Mutating a minibinder against a tetratricopeptide repeat protein

The target was a tetratricopeptide repeat protein from Micromonospora.

Target sequence: MAAPPPGSPLRAELGQATTALRQFRQVLTHVRAASPTALELRRNISMVLLSEGEAAEAVDELRPLHDDLCVVYAPQHDETQEVAEVLARLRLTH

Starting binder sequence: MTARELFARALPSASSRGQQRRIIRRFRRSLRRIKRLIKQLVRETGVDPEIVRKALEPLDAIFRPLWEAERRLDR

Predicted structure:
């Protein structure tokens, strides 16, 4: 009896990445999270969570991120609009 | 490419080696960018180095497996 083939290496690596990113979200609670660097980091983390299928978790990051982008850059700014589009699409699909 | 395309195409239905390579490559770039931003944030804020080291260890540990996965698909 042959053992089943292992799962895709891609899925294992992506699961490890998601776990690491969740751990780093805890680090963000120790810094002011509205500097341009922090905003970019939060956006990149949220997008990776979405790519992993963690839509609810991504929305939990994207909502406060959108609020902060509105304050820091204004609602019409390209980065603010991109996050608003992501949130709007997530509302429509779940 | 719109944000919607990013969400819809991310992971679970990649069926060809070419699609899988593109997903891994893009994911590796995203993680590299995240690591760079974390280091920049540390320099800007002076957050406790031990907290940062703990956060970066898991990210550093996955770069090699991702690189190896991409190379396997290139063959």
């Amino acid at each position: 009896m042959a053992a089943p083939p292992p799962g895709s290496p891609l899925r294992a690596e992506l699961g490890q990445a998601t776990t690491a990113l969740r751990q780093f979200r805890q680090v963000l609670t120790h810094v002011r999270a509205a500097s341009p660097t922090a905003l970019e980091l939060r956006r990149n983390i949220s997008m990776v969570l979405l790519s992993e299928g963690e839509a609810a978790e991504a929305v939990d990051e994207l909502r406060p991120l959108h609020d902060d982008l509105c304050v820091v850059y204004a609602p019409q700014h390209d980065e603010t609009q991109e996050v608003a589009e992501v949130l709007a699409r997530l509302r429509l699909t779940h | 490419m719109t944000a919607r395309e990013l969400f819809a195409r991310a992971l679970p239905s990649a069926s060809s080696r070419g699609q899988q390579r593109r997903i891994i490559r893009r994911f590796r770039r995203s993680l590299r960018r995240i690591k760079r931003l974390i280091k920049q944030l540390v320099r800007e804020t002076g957050v406790d180095p031990e907290i940062v080291r703990k956060a970066l260890e898991p990210l550093d540990a996955i770069f090699r497996p991702l690189w190896e996965a991409e190379r396997r698909l290139d063959r």

All structures and binding effects described here, however plausible, were computed and not measured.

Round 1. With Pro65→Ala in the binder, recognition of the target was predicted to continue essentially unaltered. Both side chains rested against target Glu13 from helix 3, suggesting that the proline ring was dispensable there. The starting design remained the current lead.

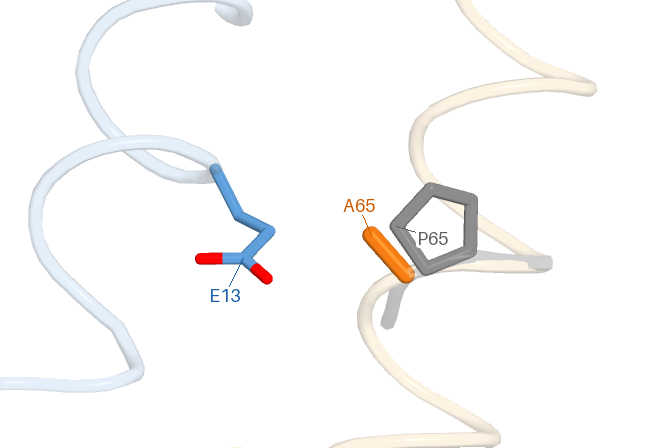
Pro65→Ala beside target Glu13, with the old side chain gray, the new one orange and the target blue. Each close-up shows one of several predicted models, with close polar atoms joined by dashes; the description keeps to bonds found in a majority of the models.

Round 2. Leu37→Ile + Ala55→Met + Arg72→Gln was predicted to be strongly affinity-reducing, and was dropped. Binder Leu37 had lain against target Glu40 and Leu41, and Ala55 against target Phe24, while Arg72 grazed target Pro9. The variant could not be placed reliably on the target, so no new contacts were available to explain the loss.

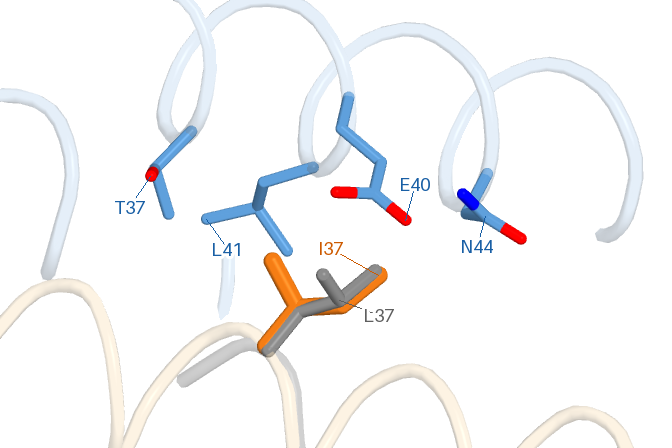
Leu37→Ile with target Thr37, Glu40, Leu41 and Asn44.

Round 3. The computed outcome of Leu11→Glu + Phe27→Tyr was a gain in binding, making this the current lead. Loop position 11 gave up target Leu14, Ser51 and Glu52 as the pose shifted. On helix 2, Tyr27 kept a ring against target Leu14, Val48 and Glu52, lost Ala17 and added a hydrogen bond to Glu52. A hydroxyl suits that carboxylate, though neither mutation was tested alone.

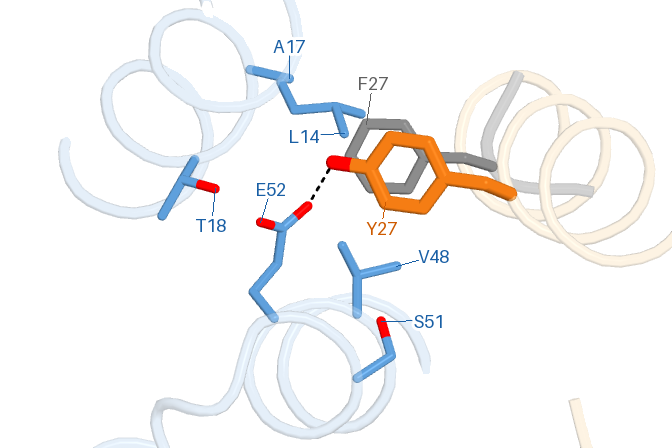
Phe27→Tyr among target residues including Leu14, Val48 and Glu52.

Round 4. Following Ala3→Phe, the modelled complex was more stable, and the mutation was carried forward. Ala3, on helix 1, had made a backbone hydrogen bond to target Glu82. In a shifted pose, Phe3 covered target Leu14 and bonded backbone to backbone with target Ser51. Binder Arg4 gained a hydrogen bond to the target's Glu52 backbone and a salt bridge to its Glu54. Both the nonpolar burial and the repositioning may have helped.

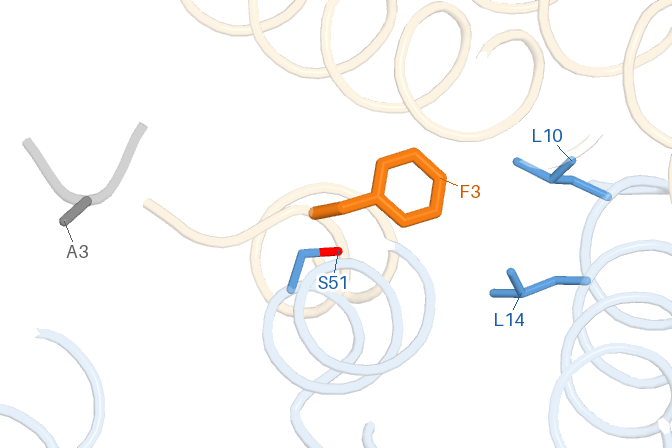
Ala3→Phe near target Leu10, Leu14 and Ser51, with the old binder laid onto the new pose.

Round 5. Between the Pro58→Ile variant and the current lead, the better predicted binder was the lead, which was kept. Pro58, on helix 3, had touched target Gln16 and Ala20, whereas isoleucine reached only Ala20. Binder Leu41 also lost target Phe24, so the larger side chain may have disturbed how the helices sat together.

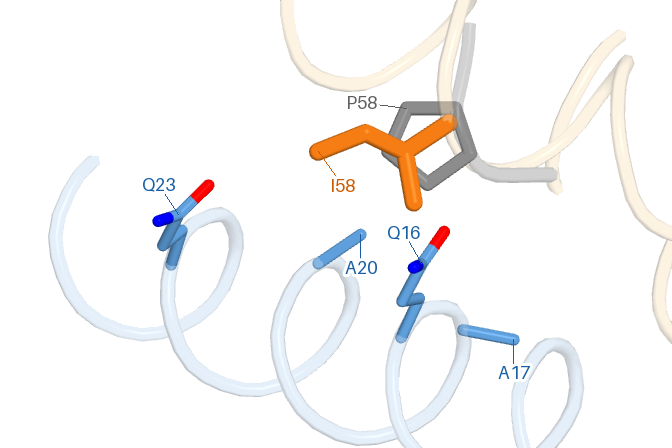
Pro58→Ile with target Gln16, Ala17, Ala20 and Gln23.

Round 6. The Met1→Pro variant's predicted affinity stayed about level with the current lead, which was retained. Neither residue made a lasting target contact from the binder's N-terminus.

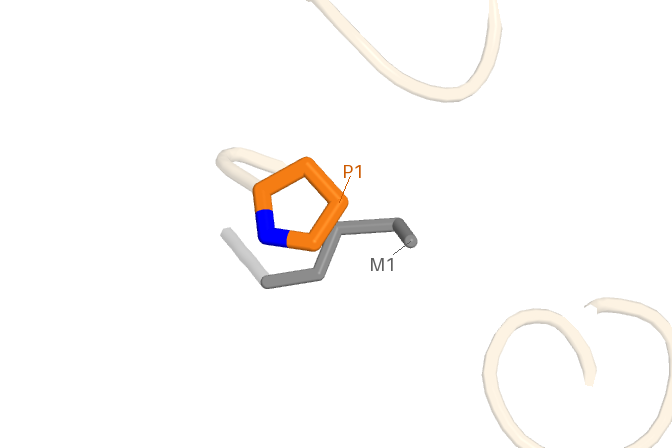
Met1→Pro, with no target residue close enough to draw.

Round 7. With Arg4→Lys + Arg9→His, recognition was predicted to deteriorate sharply, and the pair was discarded. Lys4 kept the positive charge but lost the bonds to target Glu52 and Glu54, only brushing Glu82. The binder moved, and its Phe3 left target Leu14 and Ser51. Position 9 had no steady contact in either form, making position 4 the likelier, though unproven, cause.

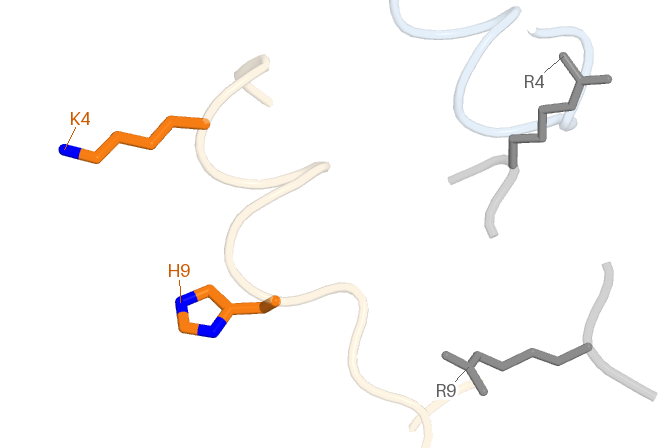
Arg4→Lys + Arg9→His, with the old binder laid onto the new pose and no target residue close enough to draw.

Round 8. Arg4→Glu + Asp74→Glu was computed to be affinity-reducing, and was not kept. Glu4 held no target residue, and binder Phe3 lost its bond to target Ser51 in an altered pose. An acid would plausibly be unwelcome beside target Glu52 and Glu54. Position 74 stayed out of the interface, although its effect was not isolated.

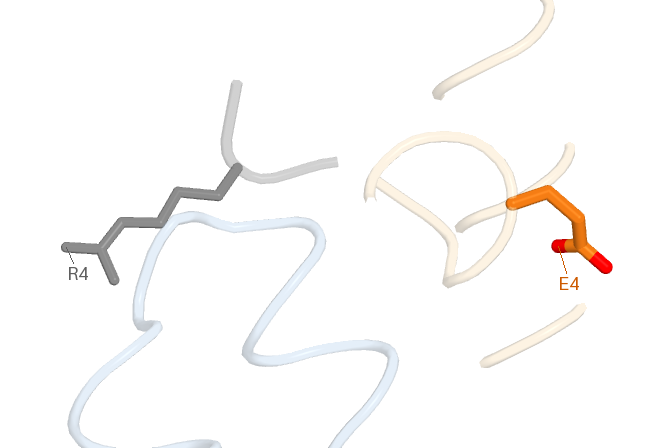
Arg4→Glu, with the old binder laid onto the new pose and no target residue within drawing range.

Round 9. The predicted outcome of Tyr27→Lys + Ile38→Phe was no real change in binding, so the current lead stood. Lys27 gave up the tyrosine's packing and hydrogen bond, merely skimming target Ser51 and Glu52. Further along helix 2, Phe38 retained target Phe24 and Leu41 and added Val27. Binder Phe3 relocated to target Arg43, Met47 and Leu50. Gains and losses may have cancelled.

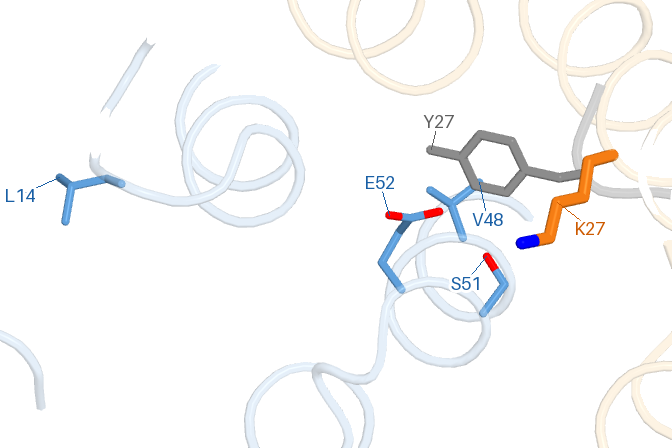
Tyr27→Lys with target Leu14, Val48, Ser51 and Glu52.

Round 10. Following Arg4→Ser + Arg28→Met + Ile51→Leu, the modelled complex was less stable, and the set was dropped. Ser4 traded target Glu52 and Glu54 for a glancing contact with Arg89, and binder Phe3 was again displaced. Leu51 sat more loosely on target Val27 than isoleucine had, while position 28 remained unengaged. No single mutation could be blamed.

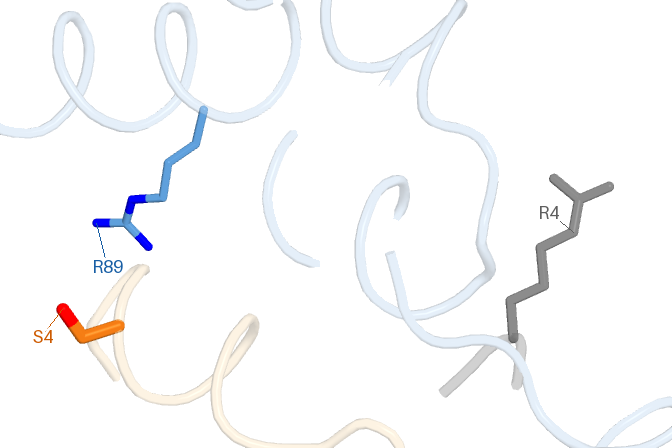
Arg4→Ser near target Arg89, with the old binder laid onto the new pose.

Round 11. Of the Leu59→Ser variant and the current lead, the lead was by far the better predicted binder and stayed in place. Leu59, on helix 3, had covered target Ala17 and Leu21. Serine met target Phe24 instead, and in the rearranged complex binder Ile34 also lost target Leu21. A small polar side chain probably could not fill this nonpolar patch.

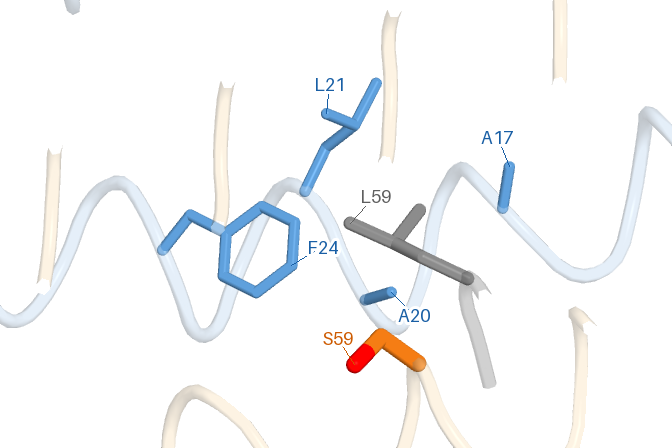
Leu59→Ser with target Ala17, Ala20, Leu21 and Phe24.

Round 12. The binder Leu41→Ser variant's predicted affinity sank below the current lead, and it was set aside. From helix 2, the leucine had spanned target Phe24, Thr37 and Ala38, whereas serine hardly reached the surface. Neighbouring binder Gln40 lost its hydrogen bond to target Thr37, suggesting that the nonpolar packing had supported that polar contact.

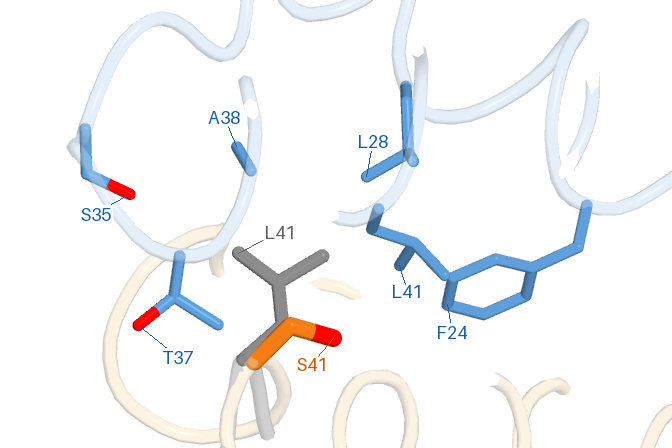
Binder Leu41→Ser among target residues including Phe24, Thr37 and Ala38.

Round 13. With Tyr27→Val, recognition was expected to deteriorate, so tyrosine was retained. Valine kept target Leu14 but lost Val48 and Glu52, and the shifted binder lost its Phe3 contacts with target Leu14 and Ser51. Valine has no hydroxyl and was probably too short to bridge the site.

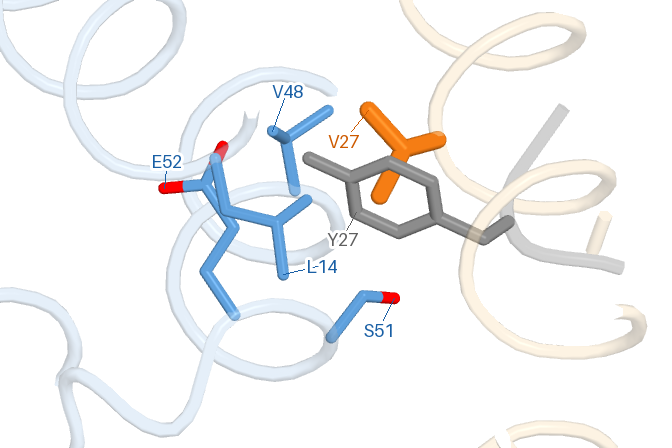
Tyr27→Val with target Leu14, Val48, Ser51 and Glu52.

Round 14. Ala55→Ser + Pro58→Thr + Glu68→Arg was predicted to be affinity-enhancing, and became the current lead. All three lay on helix 3. Ser55 met target Ala20 and Gln23 as well as the Phe24 that alanine had touched. Thr58 kept target Gln16 but not Ala20, and position 68 stayed unengaged. Binder Leu31, Ile34 and Leu41 gained target Ala17, Phe24 and Leu28, respectively, while other contacts lapsed, including binder Leu59 with target Leu21. The helices may have settled more snugly, but the credit belonged to the set.

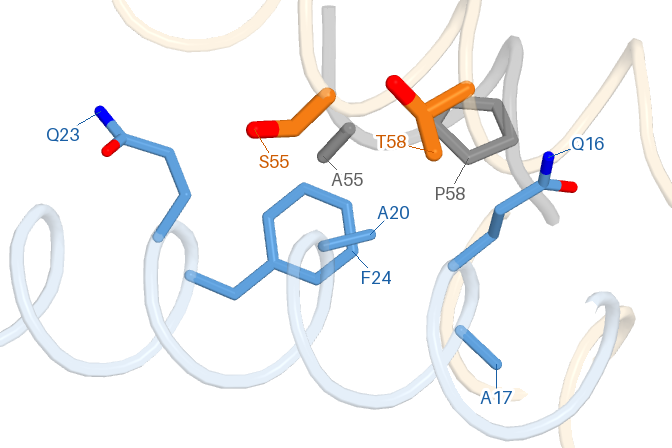
Ala55→Ser + Pro58→Thr with target Gln16, Ala17, Ala20, Gln23 and Phe24.

Round 15. The computed outcome of Phe3→Leu + Leu41→Tyr was a loss of binding, and neither was kept. Phe3 no longer had a steady contact in the current lead, whereas Leu3 reached target Leu14. Tyr41 kept target Leu28 and Ala38, lost Thr37 and added Phe24, Ala33 and the target's own Leu41. These broader contacts did not explain the loss, though the pose shifted and binder Leu31 and Ile34 gave up their recent gains.

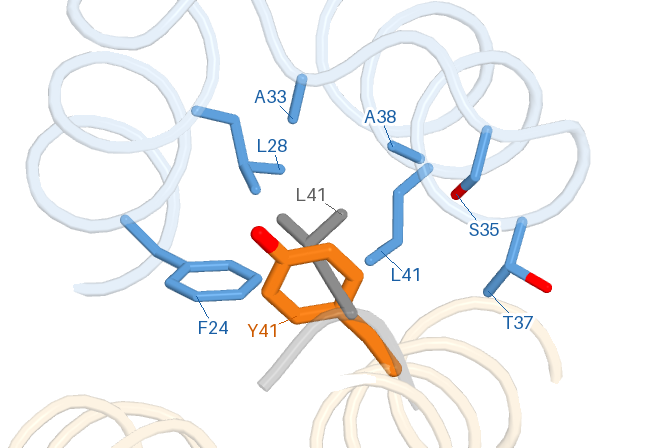
Binder Leu41→Tyr among target residues including Phe24, Leu28, Ala33 and Ala38.

Round 16. Following Leu31→Tyr, the complex was predicted to be far less stable, and leucine was retained. Leu31, on helix 2, had sat against target Ala17. The bulky ring may not have fitted there, but no dependable pose emerged to confirm this.

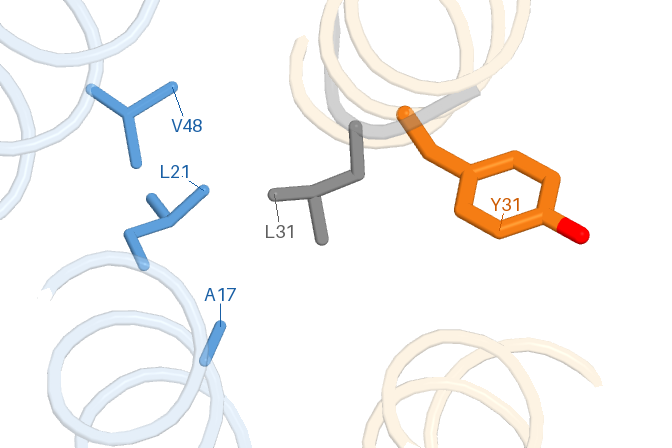
Leu31→Tyr with target Ala17, Leu21 and Val48.

Round 17. Between the Leu59→Ile variant and the current lead, the better predicted binder was the lead, which was kept. Leucine had contacted target Ala17, Ala20 and Phe24. Isoleucine lost Ala17, as did binder Leu31. Since the two side chains are similarly hydrophobic, branching nearer the backbone was the likely difficulty.

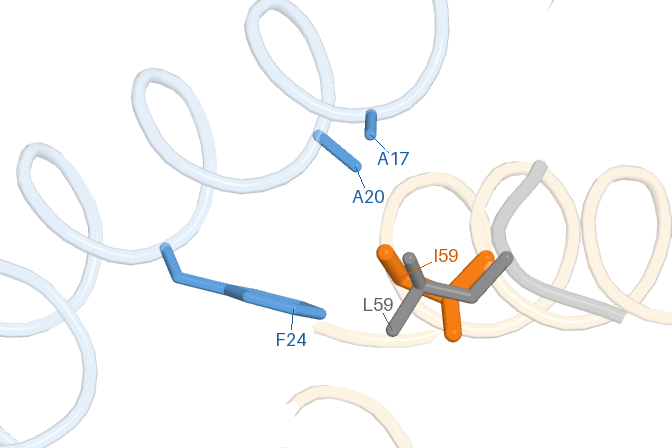
Leu59→Ile with target Ala17, Ala20 and Phe24.

Round 18. The Ile34→Thr + Ile51→Val + Thr58→Pro variant's predicted affinity fell below the current lead, and it was dropped. Binder Ile34 had nestled among target Leu21, Phe24, Leu41, Asn44, Ile45 and Val48, a pocket that threonine only grazed. Val51 lost a backbone hydrogen bond to target Gln23 and scarcely reached Val27, while Pro58 added target Ala20 to Gln16. Underfilling at positions 34 and 51 was plausible but not isolated.

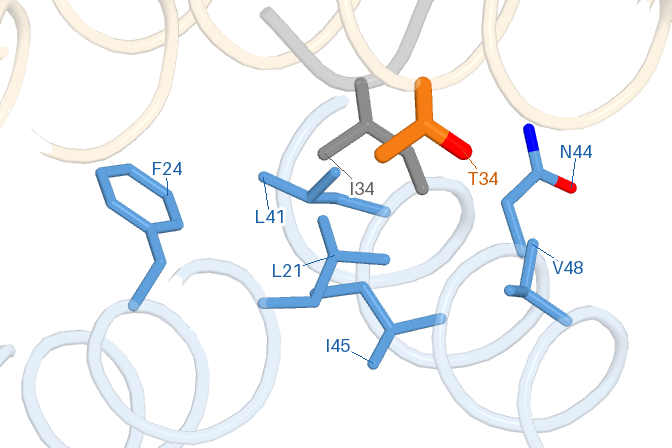
Ile34→Thr with target Leu21, Phe24, Leu41, Asn44, Ile45 and Val48.

The best design was the lead from round 14, carrying Ala3→Phe + Leu11→Glu + Phe27→Tyr + Ala55→Ser + Pro58→Thr + Glu68→Arg. It was predicted to bind far better than the start, with a confidently modelled interface.

Final binder sequence: MTFRELFARAEPSASSRGQQRRIIRRYRRSLRRIKRLIKQLVRETGVDPEIVRKSLETLDAIFRPLWRAERRLDR

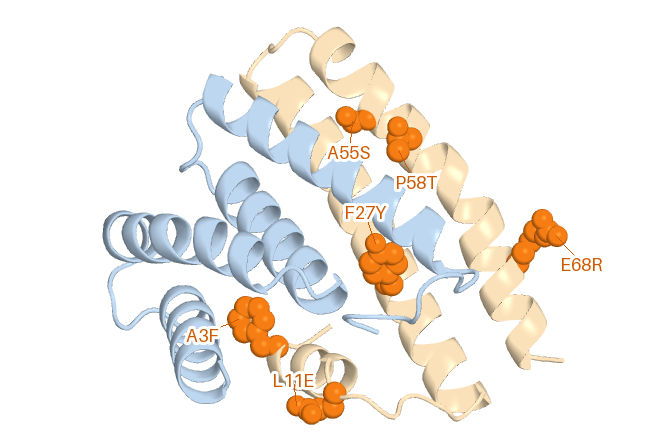
The final complex, with the target pale blue, the binder pale orange and side chains that differ from the start as orange spheres.

The predictions favored a binder that covered the target's nonpolar helical face with helices 2 and 3. Medium-sized aliphatic side chains carried that interface: Ile34 in the pocket around target Leu21 and Ile45, Leu31 and Leu59 over target Ala17, and binder Leu41 against target Leu28, Thr37 and Ala38. Around them, Tyr27 hydrogen-bonded to target Glu52, and Gln40 and Glu44 to target Thr37. The small binder residues Ser55 and Thr58 were favored as part of a set. Phe3 helped when introduced, and every variant replacing Arg4 fared worse, though always alongside other mutations, and neither residue belonged to the final interface.

On the binder, the predictions disfavored serine at 41 or 59, isoleucine at 58 or 59, valine at 27 and tyrosine at 31. Matching the size and shape of each site appeared to matter as much as supplying a nonpolar surface.